Student: The target is arginyl-tRNA synthetase from Enterobacteriaceae, possibly just one domain: MNIQALLSEKVSQAMIAAGAPADCEPQVRQSAKVQFGDYQANGMMAVAKKLGMAPRQLAEQVLTHLDLNGIASKVEIAGPGFINIFSRPGISGAARSAGAGFRSSGRHPTD

The starting nanobody, numbered sequentially, is: QVQLVESGGGLVQPGRSLRLSCAASGYTLSDSAVAWYRQAPGKQRELVASILSDGTTNYADSVKGRFTISRDNGKNTVYLQMNSLKPEDTAVYYCNVGGRLYWGQGTQVTVSS

The predicted pose of the binder on its target:
């Protein structure tokens, strides 16, 4: 499975759970600055405007619904309301290599 | 490395109170949302309460008016004050940060006659 597509699905589901419209766009892109993660979601900016909310507050609510177990090692909110996603070691390598995607199944990960 | 340690659980009678604590290391709790979840046997883990970086709080309908989440930034600790406990509040309670990625080991709350 394409990691960017998987992240987009997870972020949109979390945005909808946080009150976003069913047709919301998570806008997951590869991060512009590698030290801030592998991917960035910035779809909260437009949705927060529609909801009359601060984008950072919406992003924080989205994080409470965002389940990236086995995919991300860290998520954080940056800037006015972006979500930075740090891929787990091996997940990024598996997604960039010819090998099959690696997935951790089972319990919540510990670092 | 992020570590979360929950404490304060126990066995109590209905109508009593407990205060849970979540102490964090390797993560600054004041910079992000912190959440309490609970999981009863055979059920999915559910969000109970959250506190955002600006202090805004949210609660599940089942606990509104009975539970209060708070944060002590000086101690890097988040609390869940649980008043008027009911048998249906029986669960393992987990502290969470980092968008459901970092969890503590959980603390058991049992409300029973």

Tutor: All structures and binding effects here are computed, not measured.

Student: One variant changes the binder's Ser50 to Asn, Gly99 to Ser and Arg100 to Pro. On the target, Ser50 grazes Thr64, Gly99 grazes Leu63, Leu66 and Val75, and Arg100 lies against Thr64 through Asp67. What happens?

Tutor: Predicted binding is weaker, and no reliable pose emerges. Proline might distort the binder's CDR3 loop, but the three edits cannot be separated.

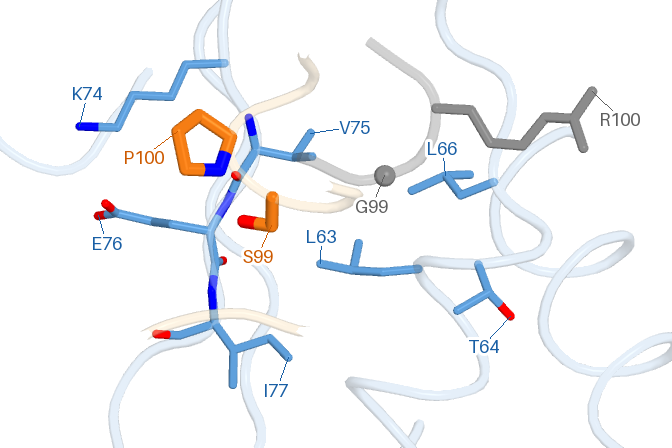
Arg100 to Pro and Gly99 to Ser, overlaid on the earlier pose near target Leu63, Thr64 and Val75, with old side chains gray, new ones orange and target residues blue. Dashes in these pictures mark polar contacts in a single prediction; some don't hold up in repeat predictions, and the text doesn't count them.

Student: What about Ser53 to Gly, Asp54 to Ser and Gly99 to Ala? In CDR2, Ser53 hydrogen-bonds to the target's Glu60, and Asp54 to its Gln57.

Tutor: This is expected to hurt, and the binder's placement becomes uncertain. Losing the Ser53 hydroxyl could matter, as could crowding at 99.

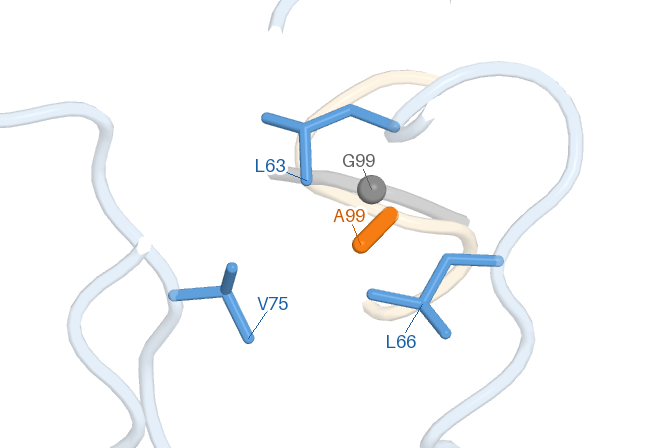
Gly99 to Ala beside target Leu63, Leu66 and Val75.

Student: And Gly99 to Ile alone, where glycine only brushes the target?

Tutor: It underperforms in silico, without a dependable pose. The target's nearby leucines and valine might seem to invite a hydrophobic side chain, but there may be no room.

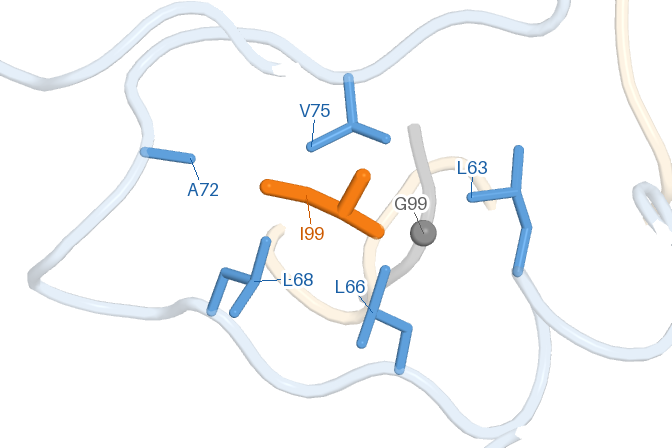
Gly99 to Ile near target Leu63, Leu66, Leu68, Ala72 and Val75.

Student: In CDR1, Asp31 has slight contact with the target's Arg56. What does Asp31 to Asn do?

Tutor: Predicted binding is about the same. Asn31 hydrogen-bonds to Arg56 through its own backbone, which perhaps offsets the lost charge attraction. The starting design remains the baseline.

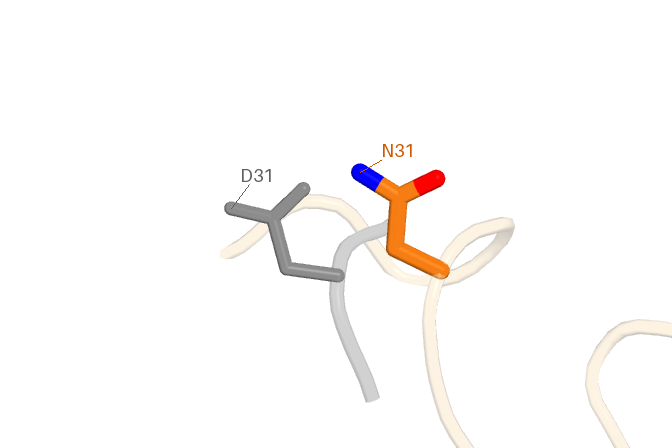
Asp31 to Asn, with no target residue close enough to be drawn.

Student: CDR3's Leu101 rests on the target's Leu68, Ala72, Lys74 and Val75. How does Leu101 to Gln fare?

Tutor: Predicted binding is stronger, and this becomes the baseline. Gln101 still touches Leu68 and hydrogen-bonds to the target backbone at Leu68 and Asn69. The binder's Gly99 gains a backbone-to-backbone hydrogen bond with Val75 and its Ala35 meets Thr64, while Arg100 leaves Thr64, His65 and Leu66. The amide probably helps by pairing with exposed backbone in this target loop.

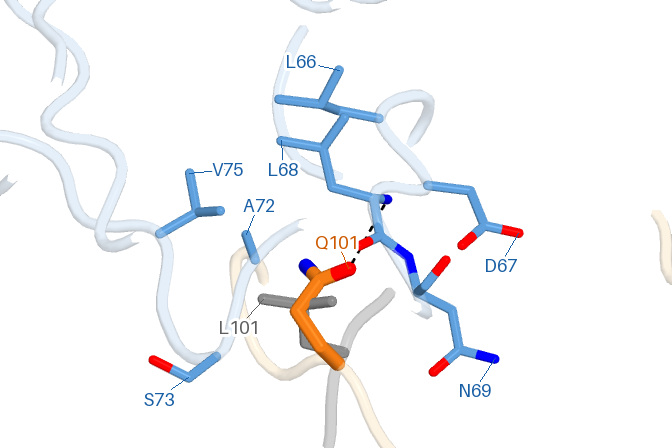
Leu101 to Gln among target Leu68, Asn69, Ala72 and Val75.

Student: What about Gly98 to Ala, also in CDR3? The glycine skims the target's Leu63 and Val75.

Tutor: It outperforms the baseline in silico and is carried forward. Ala98 nestles against Leu63 and Thr64 on the target's helix, and the binder's Leu52 gains contact with target Gln61. The methyl group likely fills a small gap and may steady the loop.

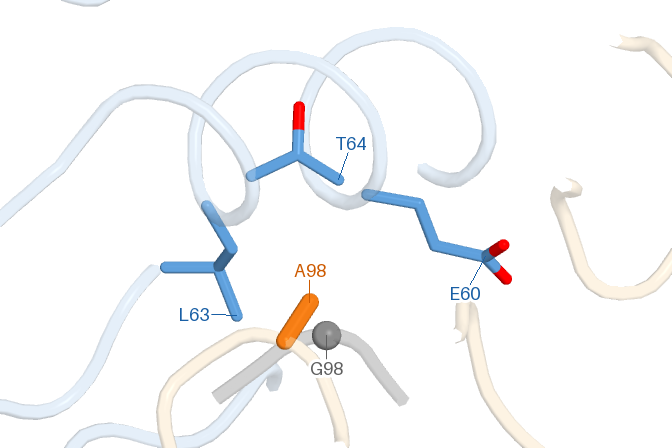
Gly98 to Ala beside target Glu60, Leu63 and Thr64.

Student: Gly99 now has that backbone bond to the target's Val75. What does Gly99 to Asn do?

Tutor: It is expected to hurt. The bond disappears, leaving Asn99 only brushing the target's Leu63 and Lys74 through Glu76. The binder's Gln101 also loses its bond to Asn69 and its contact with Ser73. A side chain at 99 seems to push CDR3 out of position.

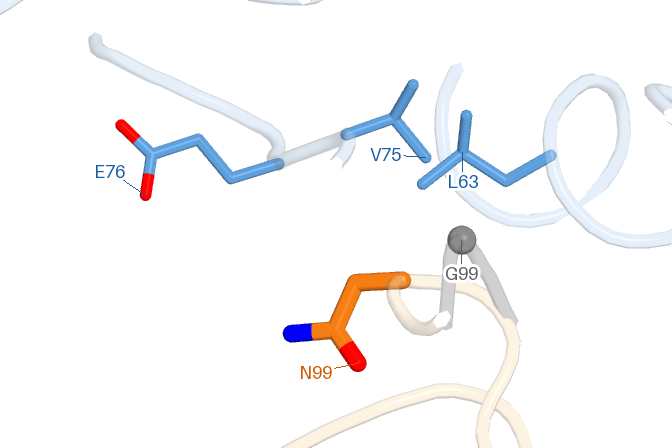
Gly99 to Asn near target Leu63, Val75 and Glu76.

Student: And Ala98 to Ser, where alanine sits against the target's Leu63 and Thr64?

Tutor: Predicted binding is much weaker. Ser98 keeps Leu63 but loses Thr64. The binder's Ala33 and Leu52 lose target Glu60 and Gln61 respectively, although its Asn58 gains a hydrogen bond to Gln61. A hydroxyl is probably costly to bury against leucine.

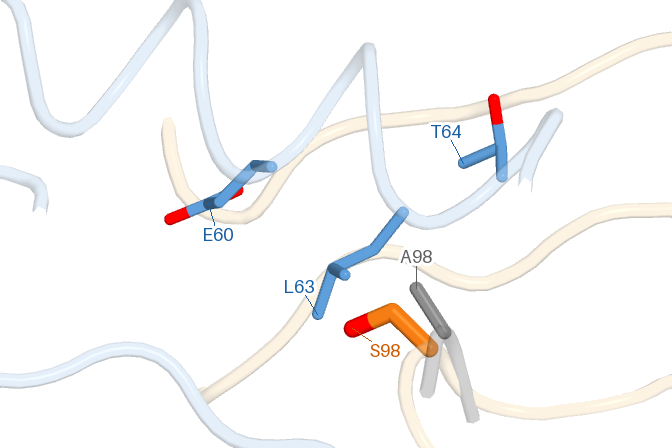
Ala98 to Ser beside target Glu60, Leu63 and Thr64.

Student: Suppose we combine Asp54 to Ser, Ala98 to Gly and Gln101 to Leu. These residues hold the target's Gln57, its Leu63 and Thr64, and its loop around Leu68, respectively.

Tutor: That underperforms badly in silico, and the pose shifts. Ser54 only grazes Gln57, Gly98 only grazes Val75, and Leu101 lies on Ala72, Lys74 and Val75. The binder's Arg100 picks up target His65 and Asp67, but Gly99 loses its backbone bond. Undoing both earlier gains plausibly contributes, though Ser54 may too.

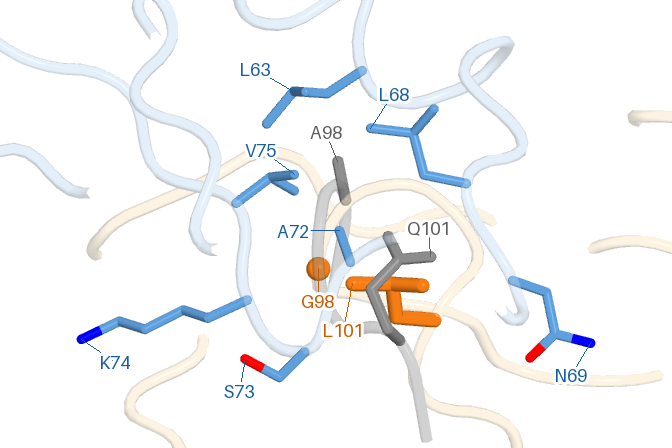
Gln101 to Leu and Ala98 to Gly near target Leu63, Leu68 and Val75.

Student: What about Ser32 to Asn, Leu52 to Gln and Ala98 to Ser? On the target, Ser32 brushes Glu60, Leu52 covers Glu60 and Gln61, and Ala98 meets Leu63 and Thr64.

Tutor: Predicted binding is far weaker, with no trustworthy pose. Ser98 is already unfavorable alone, so this says little about the other two edits.

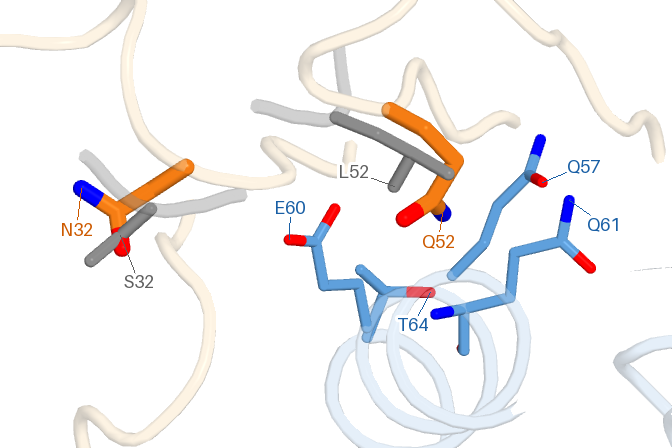
Leu52 to Gln and Ser32 to Asn near target Gln57, Glu60, Gln61 and Thr64.

Student: How about Leu52 to Arg, Ser53 to Phe and Gly99 to Arg? Leu52 and Ser53 both engage the target's Glu60, and Gly99 bonds to its Val75.

Tutor: These are expected to hurt greatly, and no clear pose remains. Arginine could in principle pair with Glu60, but three bulkier residues probably overcrowd the interface.

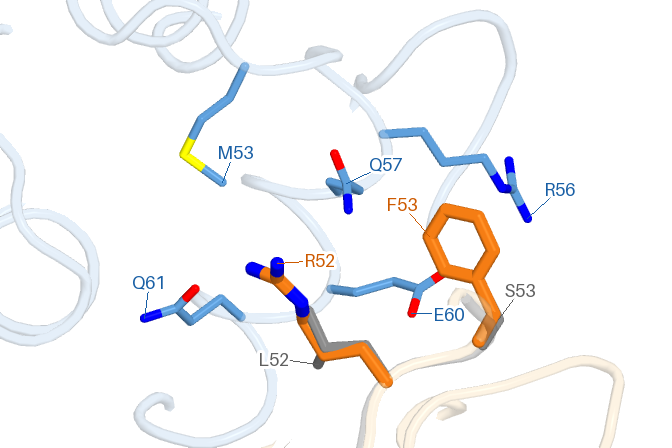
Leu52 to Arg and Ser53 to Phe, overlaid on the earlier pose near target Arg56, Gln57, Glu60 and Gln61.

Student: And Gly99 to Phe alone, at that backbone contact with the target's Val75?

Tutor: Predicted binding is much weaker, and the docking is unreliable. A ring is unlikely to fit where the two backbones approach so closely.

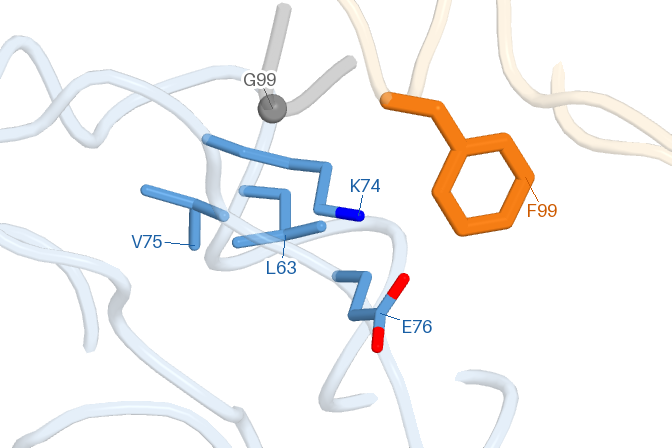
Gly99 to Phe, overlaid on the earlier pose near target Leu63, Lys74, Val75 and Glu76.

Student: Consider Ala33 to Arg, Ser50 to Leu and Leu52 to Tyr. On the target's helix, Ala33 touches Glu60, Ser50 touches Thr64, and Leu52 touches Glu60 and Gln61.

Tutor: The variant underperforms by a wide margin in silico and has no settled pose. Every edit adds bulk facing the helix, so crowding is plausible, but none can be singled out.

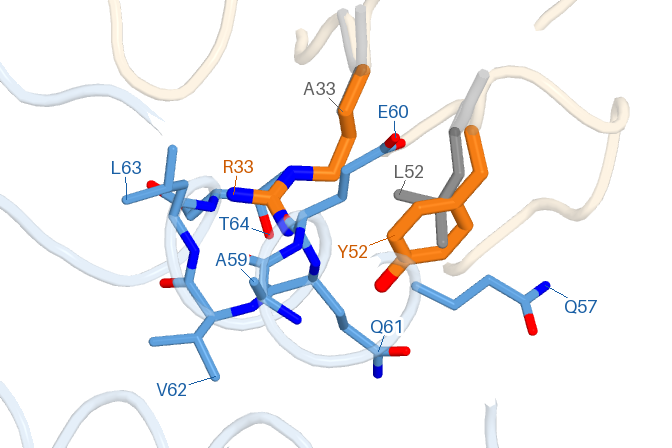
Leu52 to Tyr and Ala33 to Arg, overlaid on the earlier pose near target Glu60, Gln61 and Thr64.

Student: What does Gly99 to Ile do on this baseline, where glycine bonds to the target's Val75?

Tutor: It is expected to hurt severely, again without a reliable pose. Having Ala98 and Gln101 in the binder apparently makes no room for a branched side chain.

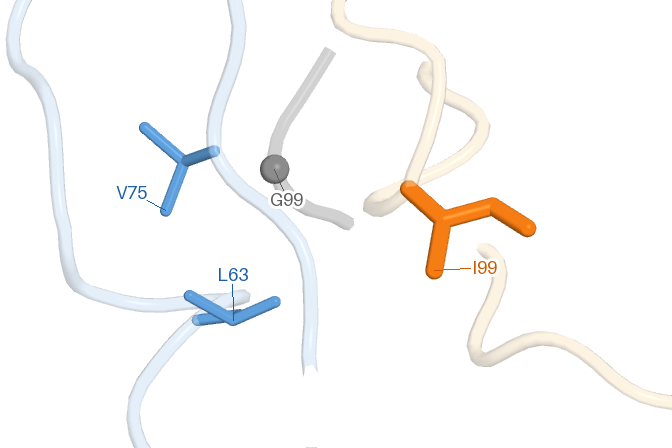
Gly99 to Ile, overlaid on the earlier pose beside target Leu63 and Val75.

Student: And Ala33 to Leu alone? The alanine lies against the target's Glu60.

Tutor: Predicted binding is far weaker, and the binder cannot be placed with confidence. This CDR1 position probably sits too close to the helix for leucine.

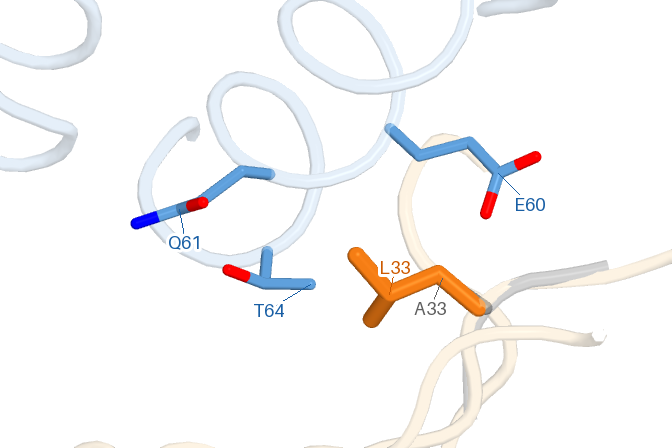
Ala33 to Leu, overlaid on the earlier pose near target Glu60, Gln61 and Thr64.

Student: What about Ala98 to Leu, Arg100 to Ser and Gln101 to Leu? Ala98 meets the target's Leu63 and Thr64, Arg100 now has no consistent contact, and Gln101 bonds to the target's loop.

Tutor: This underperforms heavily in silico, with no convincing pose. Leucine may overfill the space that suits alanine at 98, though that edit is not isolated.

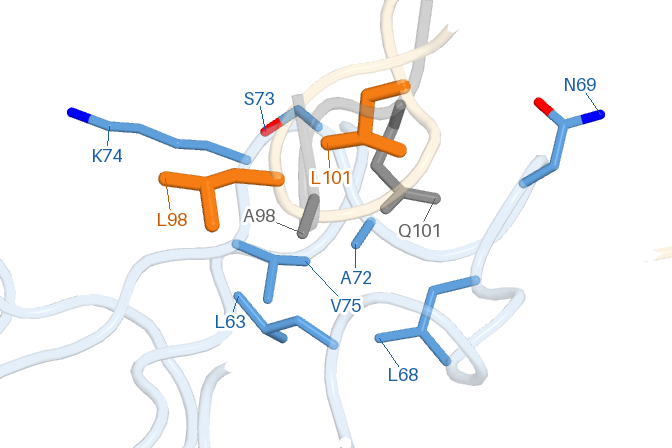
Gln101 to Leu and Ala98 to Leu near target Leu63, Leu68 and Val75.

Student: Ser53 hydrogen-bonds to the target's Glu60 through both side chain and backbone. How does Ser53 to Asp fare?

Tutor: It is expected to hurt greatly, and the pose becomes uncertain. Aspartate replaces a hydrogen-bond donor with a negative charge, which likely repels Glu60.

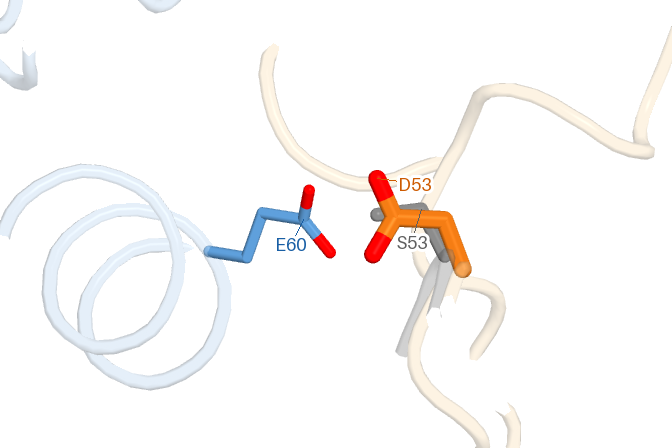
Ser53 to Asp, overlaid on the earlier pose beside target Glu60.

Student: And Ser32 to Lys, Asp54 to Lys and Gln101 to Leu? On the target, Ser32 brushes Glu60, Asp54 bonds to Gln57, and Gln101 bonds to the backbone of Leu68 and Asn69.

Tutor: Predicted binding is stronger, making this the baseline. Lys32 has no consistent contact, Lys54 lies along Gln57, and Leu101 covers Leu68 and Ala72 through Val75. The binder's Ser53 gains a hydrogen bond to Gln57, while Gly99 loses its backbone bond. Added positive charge may suit the region around Glu60, but no salt bridge appears and no single edit can take the credit.

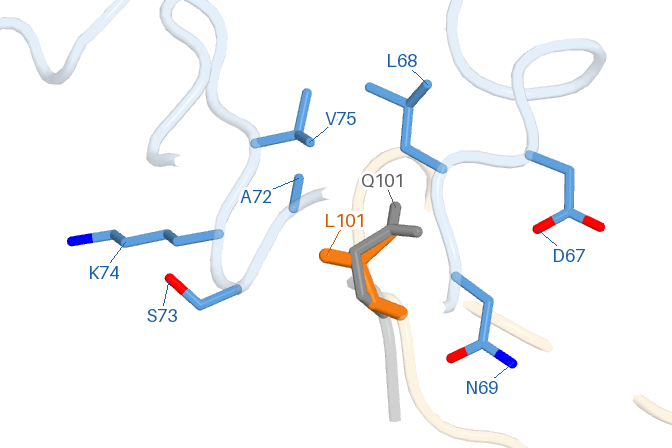
Gln101 to Leu among target Leu68, Ala72, Ser73, Lys74 and Val75.

Student: Which design comes out best overall?

Tutor: That one, with much stronger predicted binding than the start and a confidently modelled interface. Its net edits are Ser32 to Lys, Asp54 to Lys and Gly98 to Ala: QVQLVESGGGLVQPGRSLRLSCAASGYTLSDKAVAWYRQAPGKQRELVASILSKGTTNYADSVKGRFTISRDNGKNTVYLQMNSLKPEDTAVYYCNVAGRLYWGQGTQVTVSS

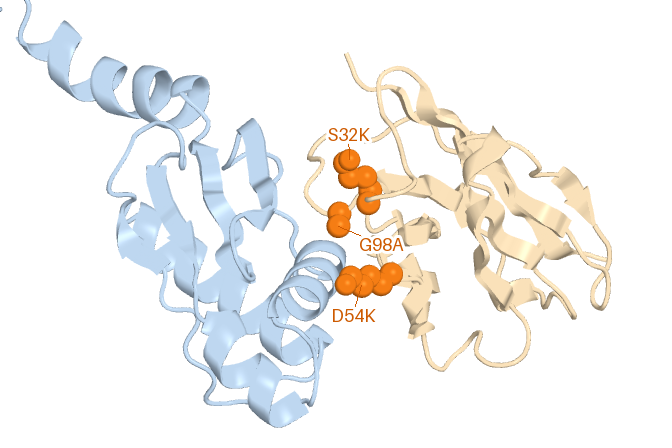
The whole final complex, with the target pale blue, the binder pale orange and side chains that differ from the start as orange spheres.

Student: So what does this target want from a binder?

Tutor: The predictions favor a close fit along the target's helix from Gln57 to His65. On the binder, that means a small Ala33 against Glu60, Leu52 across Gln57, Glu60 and Gln61, and Ser53 hydrogen-bonding to Gln57 and Glu60. Ala35 and the framework's Tyr37 meet Thr64, Leu47 meets His65, and Asn58 bonds to Gln61, though these four are never varied.

In CDR3, they favor a small nonpolar alanine at 98 against the target's Leu63, and glycine at 99. Position 101 covers the target's loop and strand around Leu68 and Val75. Glutamine outperforms leucine there in silico as a single edit, yet leucine serves in the best design, alongside lysines at 32 and 54 that are favored only as part of that combination.

They argue against leucine at the binder's 33, aspartate at 53, serine at 98, and every replacement tried for Gly99.